Interviewer: What is the target?

Designer: It is a thioredoxin from Gammaproteobacteria, a member of a family of small redox proteins. The site spans helices and loops, with exposed nonpolar side chains flanked by charged ones.

Interviewer: The target sequence is MSSMTVRVELFHAPNCPRCERARILMRELAAGFGDRLDYRERDVVAALEDAARLGILATPTIVIDGRLAFTGLPAKDSLQTALQTAVEAEDRAEP

The starting minibinder is SSSSSSAAEEILEEMKEEFAKFWKKIDEYEDRYDENAEADDDDDEDARELRRLKEAIRRKQELFLRVVEEFRREEEE

Structure prediction before any mutation:
């Protein structure tokens, strides 16, 4: 019932092979977190206003809880750790 | 028929096309870096151009947001 869900957005562009690899990676990892992640894929051109507000300068870019987390294709372990840390932060009050 | 708001839509669409061109070029440069990871030269022209492209995107993002805000204000007036 509480909103302890981490919002993760993958911003991607058309004709972007690294974006496709990032999409596959995120879908695999998000499945392991279940309802703890609200994972969404966003086209950077279609969502240009949000991309501009976030300062997205390249694709793929992964945004966690409204903050830029990775630019480019991250290593799987690095992404897993960032997601786990964000989920743990939601469980604890961060100062 | 259709009314006069299509001029604003054309401006926004043109800006989207400029962003798409910039992101495509940045993706091409970064894909080369990922493939070989050989960007260890201070005089690397690709690294300089990538930085310039990212700065250009930042400025265009600021302009785009101003256009969107003006469009929304005109709609509400």
């Amino acid at each position: 019932m509480s909103s302890m869900t981490v919002r993760v957005e993958l911003f991607h562009a058309p004709n972007c092979p690294r974006c496709e690899r990032a999409r596959i990676l995120m879908r695999e990892l998000a499945a392991g977190f279940g309802d703890r992640l609200d994972y969404r894929e966003r086209d950077v051109v279609a969502a240009l206003e949000d991309a501009a507000r976030l300062g997205i300068l390249a694709t793929p870019t992964i945004v966690i809880d409204g903050r830029l987390a990775f630019t480019g294709l991250p290593a799987k372990d690095s992404l897993q750790t960032a997601l786990q840390t964000a989920v743990e932060a939601e469980d604890r009050a961060e100062p | 028929s259709s009314s006069s708001s299509s001029a604003a839509e054309e401006i926004l669409e043109e800006m989207k096309e400029e962003f798409a061109k910039f992101w495509k070029k940045i993706d091409e440069y970064e894909d080369r870096y990922d493939e070989n990871a050989e960007a260890d030269d201070d005089d690397d022209e690709d690294a300089r151009e990538l930085r310039r492209l990212k700065e250009a995107i930042r400025r265009k993002q600021e302009l785009f947001l101003r256009v969107v805000e003006e469009f929304r204000r005109e709609e509400e007036e």

How do the two meet?

Designer: The 77-residue binder lays two helices across the target's Val44, Val45, Leu48, Ala52, Leu57 and Ala58, with salt bridges to its Arg18, Glu49 and Arg53. Structures and outcomes alike are computed rather than measured, each effect coming from a comparison of how predicted interfaces score.

Interviewer: Call the best design so far the reference. One variant has Phe19Leu/Leu65Phe. On the binder's first helix, Phe19 touches target Leu48; on its second, Leu65 touches target Ala52 and Arg53. What happens?

Designer: It ranks worse than the start, and the prediction no longer places the binder with confidence. Both positions stay hydrophobic, so shape may be the problem, though neither change can be singled out.

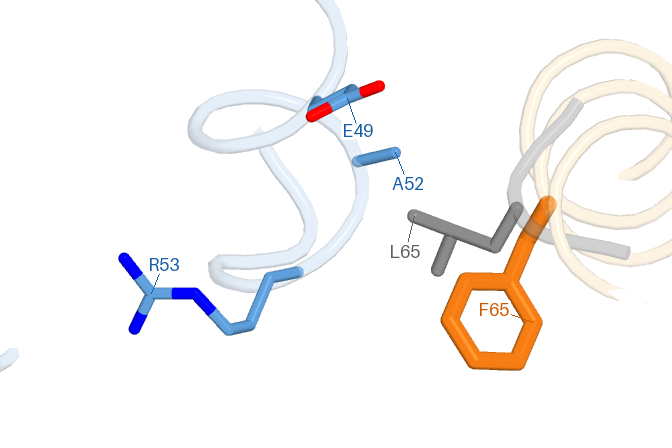
Leu65Phe near target Glu49, Ala52 and Arg53, with the old side chain gray, the new one orange and target residues blue. In every panel, a dashed line is a polar contact in that particular model; the text goes by what most predictions agree on, which may be fewer bonds.

Interviewer: What about Gln61Ile/Leu65Arg? Both old residues rest on target Ala52, and Gln61 also hydrogen-bonds to the backbone of target Ile56.

Designer: Predicted affinity falls, and no reliable arrangement emerges. Isoleucine's side chain cannot make that hydrogen bond, and arginine could bring positive charge close to target Arg53, but their effects cannot be separated here.

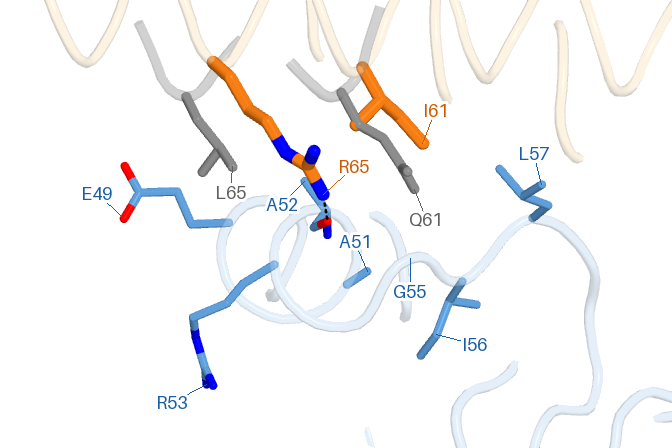
Gln61Ile/Leu65Arg near target Ala52, Arg53 and Ile56.

Interviewer: Gln61Glu/Glu69Gln changes that glutamine again, along with the glutamate that pairs with target Arg53. How does it fare?

Designer: This variant scores below the reference, with its placement uncertain. Plausibly, a charge at position 61 sits poorly in mostly nonpolar surroundings, while neutralizing position 69 gives up a salt bridge.

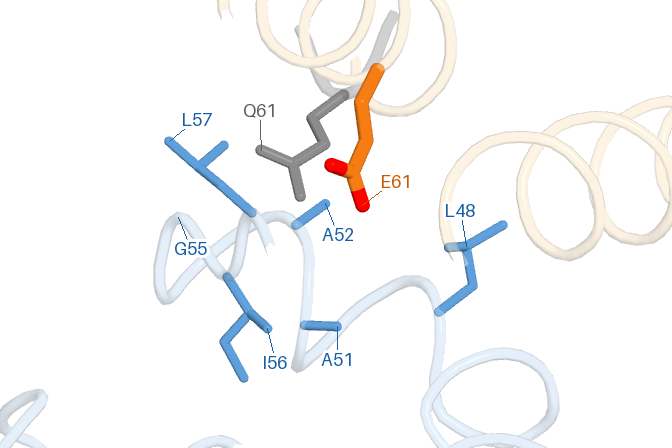
Gln61Glu, laid onto the earlier design's pose, near target Leu48, Ala52 and Ile56.

Interviewer: And Ala47Ser, on the second helix, where the alanine has no steady contact with the target?

Designer: The score is essentially unchanged. Serine makes no lasting contact either, so its hydroxyl presumably has nothing to offer the interface.

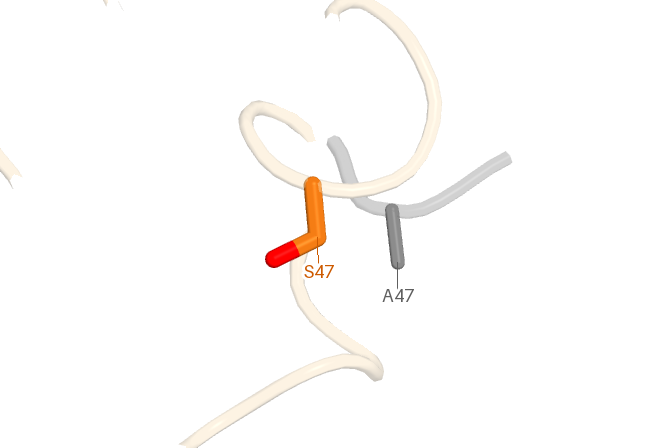
Ala47Ser, with no target residue close enough to draw.

Interviewer: Asp34Glu/Arg72Gln involves two salt bridges: binder Asp34 with target Arg18, and binder Arg72 with target Glu49. Arg72 also lies near the like charge of target Arg53.

Designer: It ranks about level, so the start remains the reference. Glu34 reaches both Arg18 and Arg21 on the target, while Gln72 only grazes Glu49 and Arg53. Binder Arg58 picks up target Leu57, but binder Trp23 loses target Val45 and binder Asp27 loses its bridge to Arg18. Gains and losses may cancel.

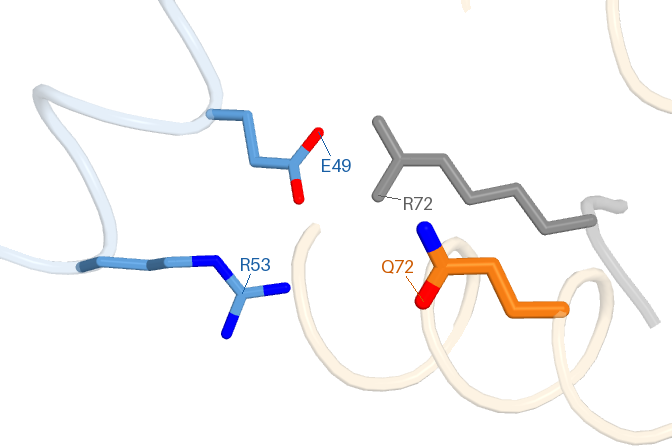
Arg72Gln near target Glu49 and Arg53.

Interviewer: Glu30Leu replaces another first-helix acid that pairs with target Arg18. Does that matter?

Designer: Predicted affinity hardly moves. Leucine lies against Arg18, and binder Trp23 again loses target Val45. Arginine has a nonpolar stem, so packing there may stand in for the charge pair.

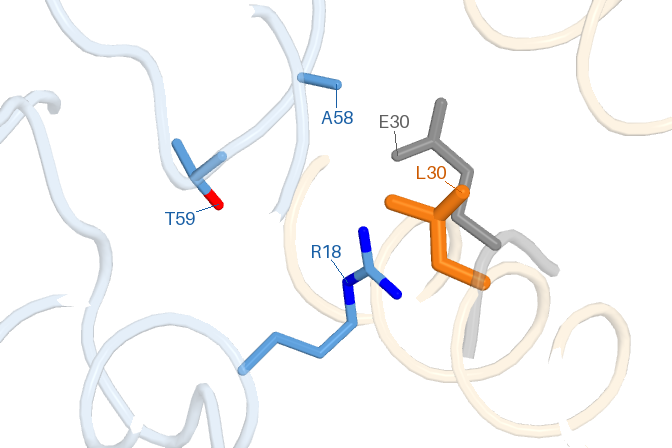
Glu30Leu near target Arg18, Ala58 and Thr59.

Interviewer: In Ala8Leu/Asp27Ile, the alanine has no steady target partner, and the aspartate forms a salt bridge with target Arg18. What is the result?

Designer: The variant is superior by the score and becomes the reference. Leu8 still has no steady partner, but Ile27 packs against target Cys16. Binder Trp23 trades target Val45 and Leu48 for Ile56, Leu57 and Thr59. The new hydrophobic contact at position 27 is a plausible explanation, though neither change appears alone.

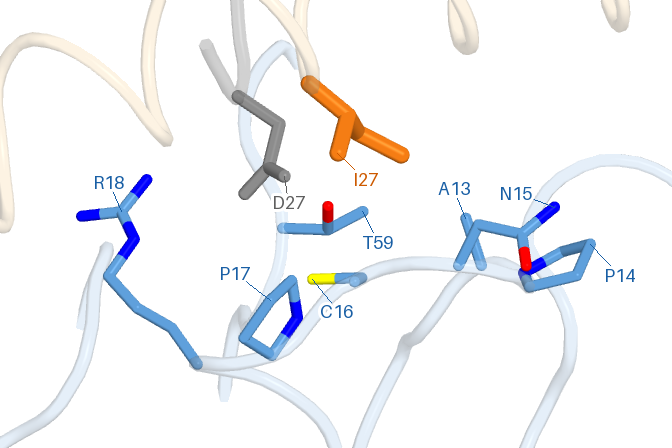
Asp27Ile near target Cys16, Pro17 and Arg18.

Interviewer: From there, take Leu65Ala/Glu69Asn. Leu65 covers target Ala52 and Arg53, and Glu69 pairs with that arginine.

Designer: Predicted affinity falls sharply. Neither replacement keeps a steady hold on the target, although binder Ala20 gains a contact with target Val45. Giving up both packing and a charge pair probably loosens this end of the second helix.

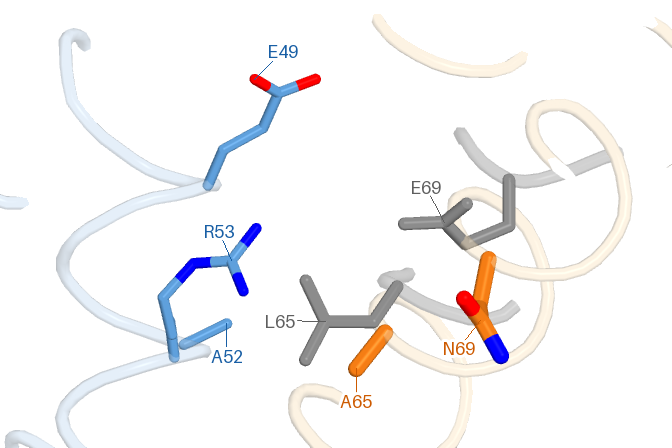
Leu65Ala/Glu69Asn near target Glu49, Ala52 and Arg53.

Interviewer: What does Trp23Tyr do? The tryptophan touches target Val44 and the loop from Ile56 to Thr59.

Designer: It is expected to help, and it is carried forward. Tyrosine keeps target Val44, Leu57 and Ala58 and hydrogen-bonds to the backbone of Ile56. Binder Glu30 also gains a backbone hydrogen bond with target Arg18. A smaller ring with a hydroxyl seems to suit a loop offering both nonpolar side chains and exposed backbone.

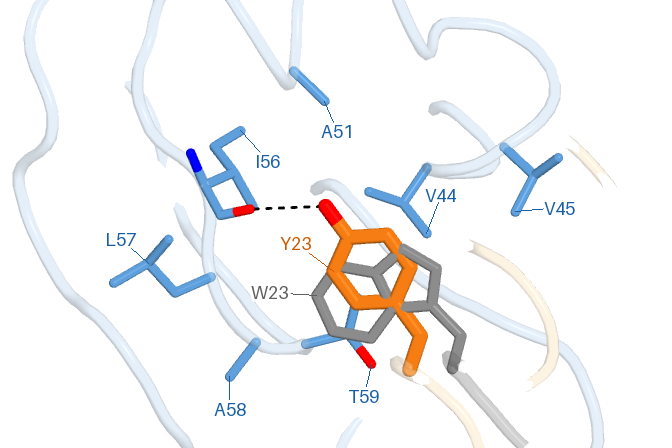
Trp23Tyr near target Val44, Ile56, Leu57 and Ala58.

Interviewer: So Glu30 now has both that hydrogen bond and a salt bridge to target Arg18. What about Glu30Gln?

Designer: It scores about the same as the reference. Glutamine simply rests against Arg18. As with leucine, this suggests that the charge at position 30 is dispensable.

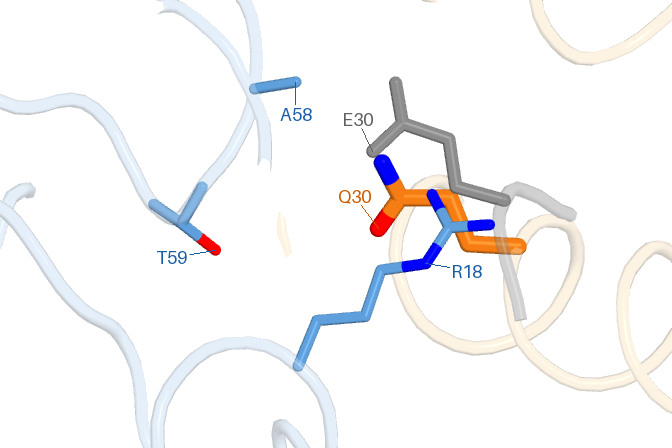
Glu30Gln near target Arg18, Ala58 and Thr59.

Interviewer: And Glu69Asp, which shortens the acid paired with target Arg53?

Designer: The ranking barely shifts. Aspartate keeps the salt bridge, though binder Glu30 loses its backbone hydrogen bond with target Arg18. Either length of acid apparently serves here.

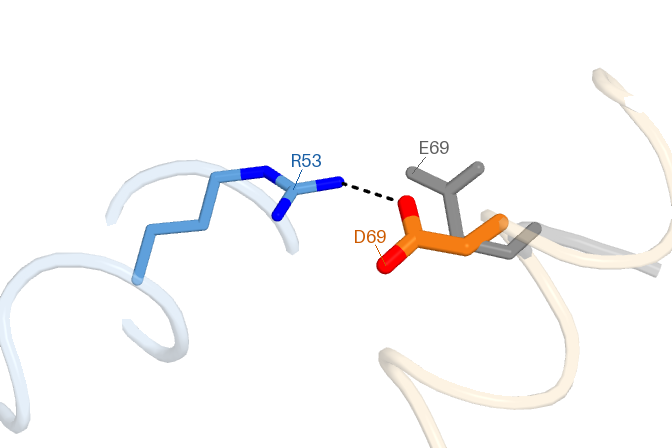
Glu69Asp near target Arg53.

Interviewer: Consider Lys16Trp/Tyr23Leu. Lys16 lies on target Val45 and Leu48, and Tyr23 has its packing and hydrogen bond at the target loop.

Designer: This pair ranks far worse, and the binder has no dependable modelled position. Leucine lacks both the ring and the hydroxyl, and tryptophan may be too bulky at position 16. Either or both could be responsible.

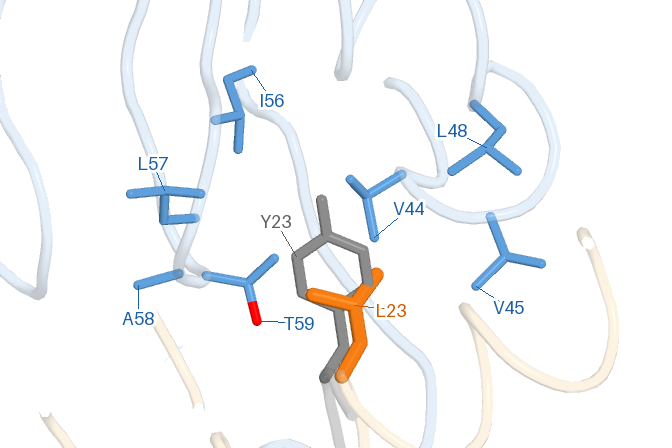
Tyr23Leu near target Val44, Ile56, Leu57 and Ala58.

Interviewer: How about Lys16Asp/Phe19Leu? Both old residues touch target Leu48, and the lysine also reaches target Val45.

Designer: It is expected to hurt a great deal. Both replacements still touch Leu48, but Asp16 misses Val45. Binder Glu69 loses its salt bridge, and binder Glu30 its backbone hydrogen bond. A short acid may be a poor substitute for lysine's long nonpolar stem, although Phe19Leu could contribute too.

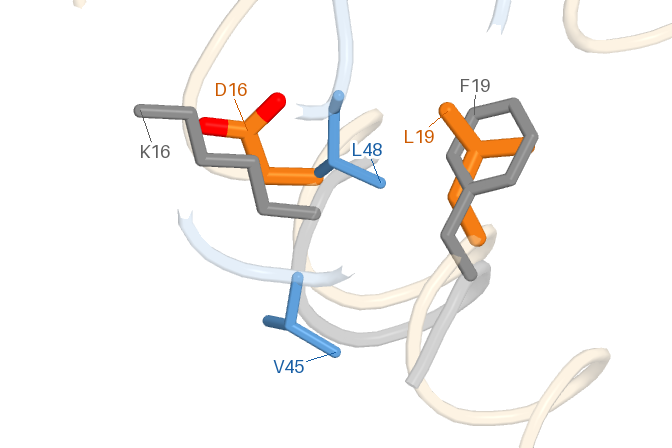
Lys16Asp/Phe19Leu near target Val45 and Leu48.

Interviewer: Phe19Ala/Gln61Leu replaces the ring on target Leu48 and the glutamine that touches target Ala52 and bonds to the Ile56 backbone. Where does it land?

Designer: Predicted affinity rises, making this the reference. Ala19 still touches Leu48, and Leu61 packs on both Leu48 and Ala52. Binder Ala20 gains target Val45, and binder Arg58 takes over from Lys54 on target Leu57. The glutamine's hydrogen bond is evidently dispensable in this combination. Perhaps the smaller residue at 19 lets leucine settle against Leu48. The earlier isoleucine at 61 differs in shape and comes with Leu65Arg, so it is no direct comparison.

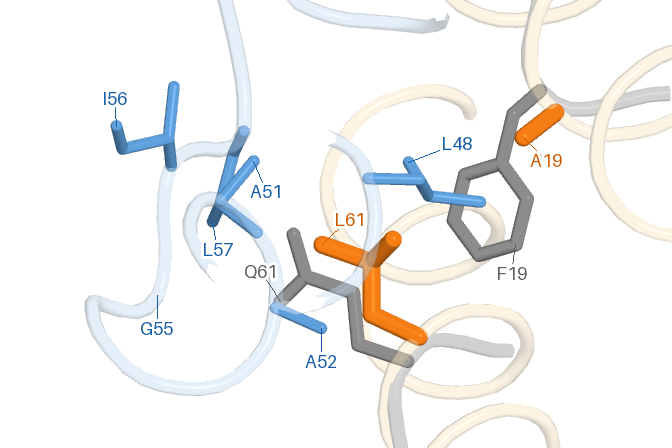
Phe19Ala/Gln61Leu near target Leu48, Ala52 and Ile56.

Interviewer: In Glu30Gln/Ile57Leu, the glutamate pairs with target Arg18, and the binder's Ile57 touches the target's Leu57. Any effect?

Designer: The variant is on a par with the reference. Gln30 lies against Arg18, the new leucine keeps the isoleucine's contact, and binder Lys54 returns to target Leu57. Similar aliphatic side chains seem able to do the same job at binder position 57.

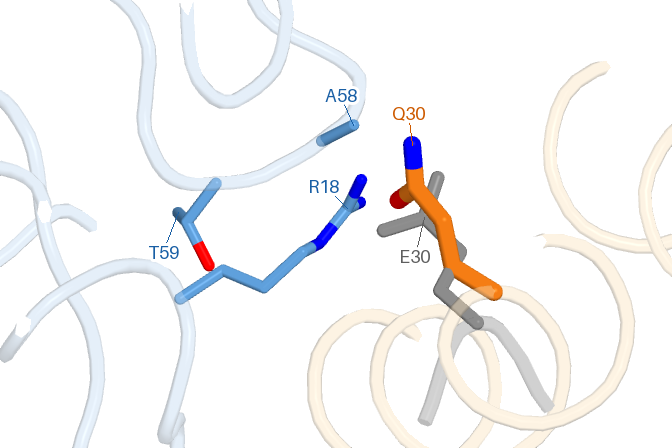
Glu30Gln near target Arg18, Ala58 and Thr59.

Interviewer: What about Tyr23Ala alone? The tyrosine contacts target Val44, Leu57 and Ala58 and bonds to the backbone of Ile56.

Designer: It scores far below the reference, and the binder cannot be placed confidently. This single change isolates the tyrosine's importance. A methyl group presumably leaves its space unfilled, and it cannot supply the hydrogen bond.

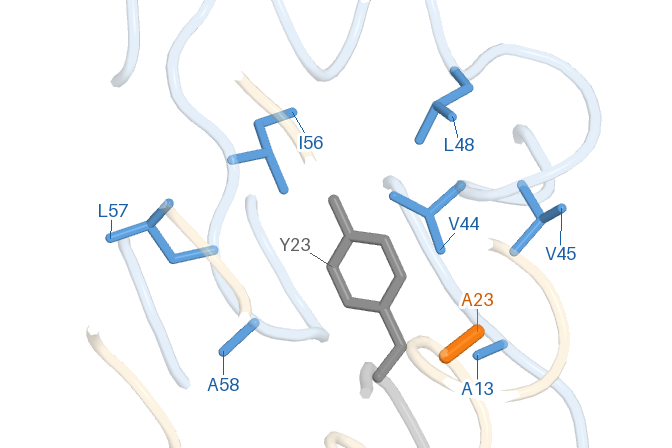
Tyr23Ala, laid onto the earlier design's pose, near target Val44, Ile56, Leu57 and Ala58.

Interviewer: Ile57Tyr/Arg58Glu changes two binder residues that both rest on target Leu57. How does it compare?

Designer: By the score, it is inferior. Tyr57 only brushes target Leu48 and Leu57, while Glu58 keeps its contact. Binder Phe22 and Lys54 gain target Leu57, and binder Ala20 loses target Val45. The larger ring may disturb the fit, but the charge reversal could matter as well.

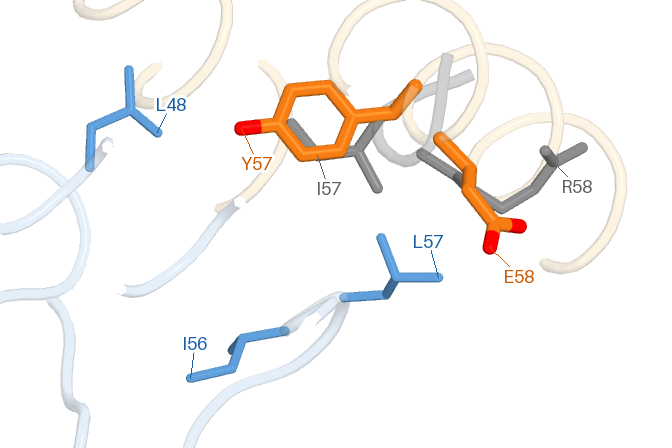
Ile57Tyr/Arg58Glu near target Leu48, Ile56 and Leu57.

Interviewer: And Ala20Gly/Asp43Ala? Ala20 touches target Val45, while Asp43, in a binder loop, has no steady target contact.

Designer: Predicted affinity stays about where it is, and the reference stands. Gly20 scarcely reaches Val45, Ala43 makes no lasting contact, and binder Lys54 regains target Leu57. The methyl group at position 20 appears to contribute little.

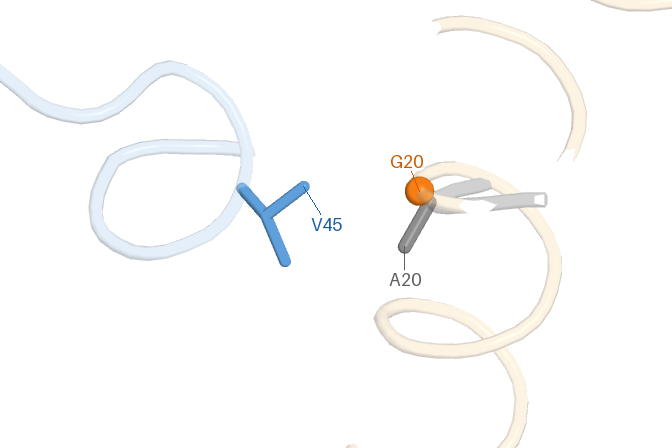
Ala20Gly near target Val45.

Interviewer: Which design is best overall?

Designer: The one carrying Ala8Leu/Phe19Ala/Trp23Tyr/Asp27Ile/Gln61Leu. It ranks far better than the start, and its interface is predicted with confidence. Its sequence is SSSSSSALEEILEEMKEEAAKFYKKIIEYEDRYDENAEADDDDDEDARELRRLKEAIRRKLELFLRVVEEFRREEEE

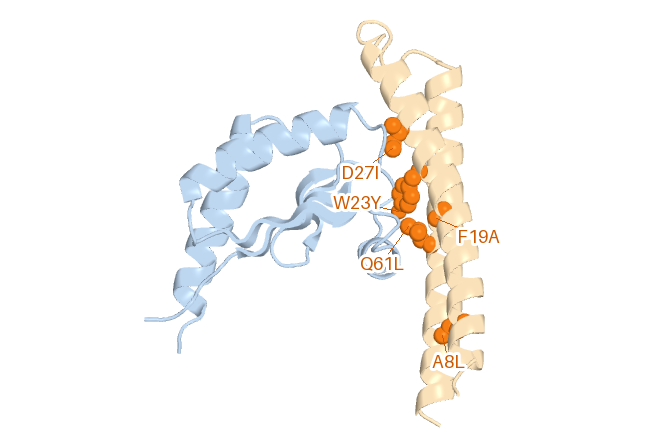
The whole final complex, with the target pale blue, the binder pale orange and side chains that differ from the start as orange spheres.

Interviewer: What does this target want from a binder?

Designer: The predictions favor a closely fitted, mostly nonpolar face on two helices. The clearest preference is at binder position 23, where tyrosine packs against the target loop and bonds to its backbone. It ranks above tryptophan and far above alanine.

They also favor isoleucine at 27 against target Cys16, and alanine at 19 with leucine at 61 over target Leu48 and Ala52, though that evidence comes from paired changes. With the same caution, they support keeping lysine at 16 across target Val45 and Leu48, an aliphatic residue at 57 on target Leu57, leucine at 65 on target Ala52 and Arg53, and an acid at 69 beside that arginine. Position 30, facing target Arg18, is more forgiving and accepts glutamate, glutamine or leucine.

The main things to avoid are removing the ring at 23 and stripping the contacts at 65 and 69 together. Variants with aspartate or tryptophan at 16, leucine at 19, glutamate or isoleucine at 61, phenylalanine or arginine at 65, or tyrosine at 57 with glutamate at 58 also rank worse, always as part of a pair. Hydrophobicity alone does not seem to be enough, since the side chains must also fit the target and one another.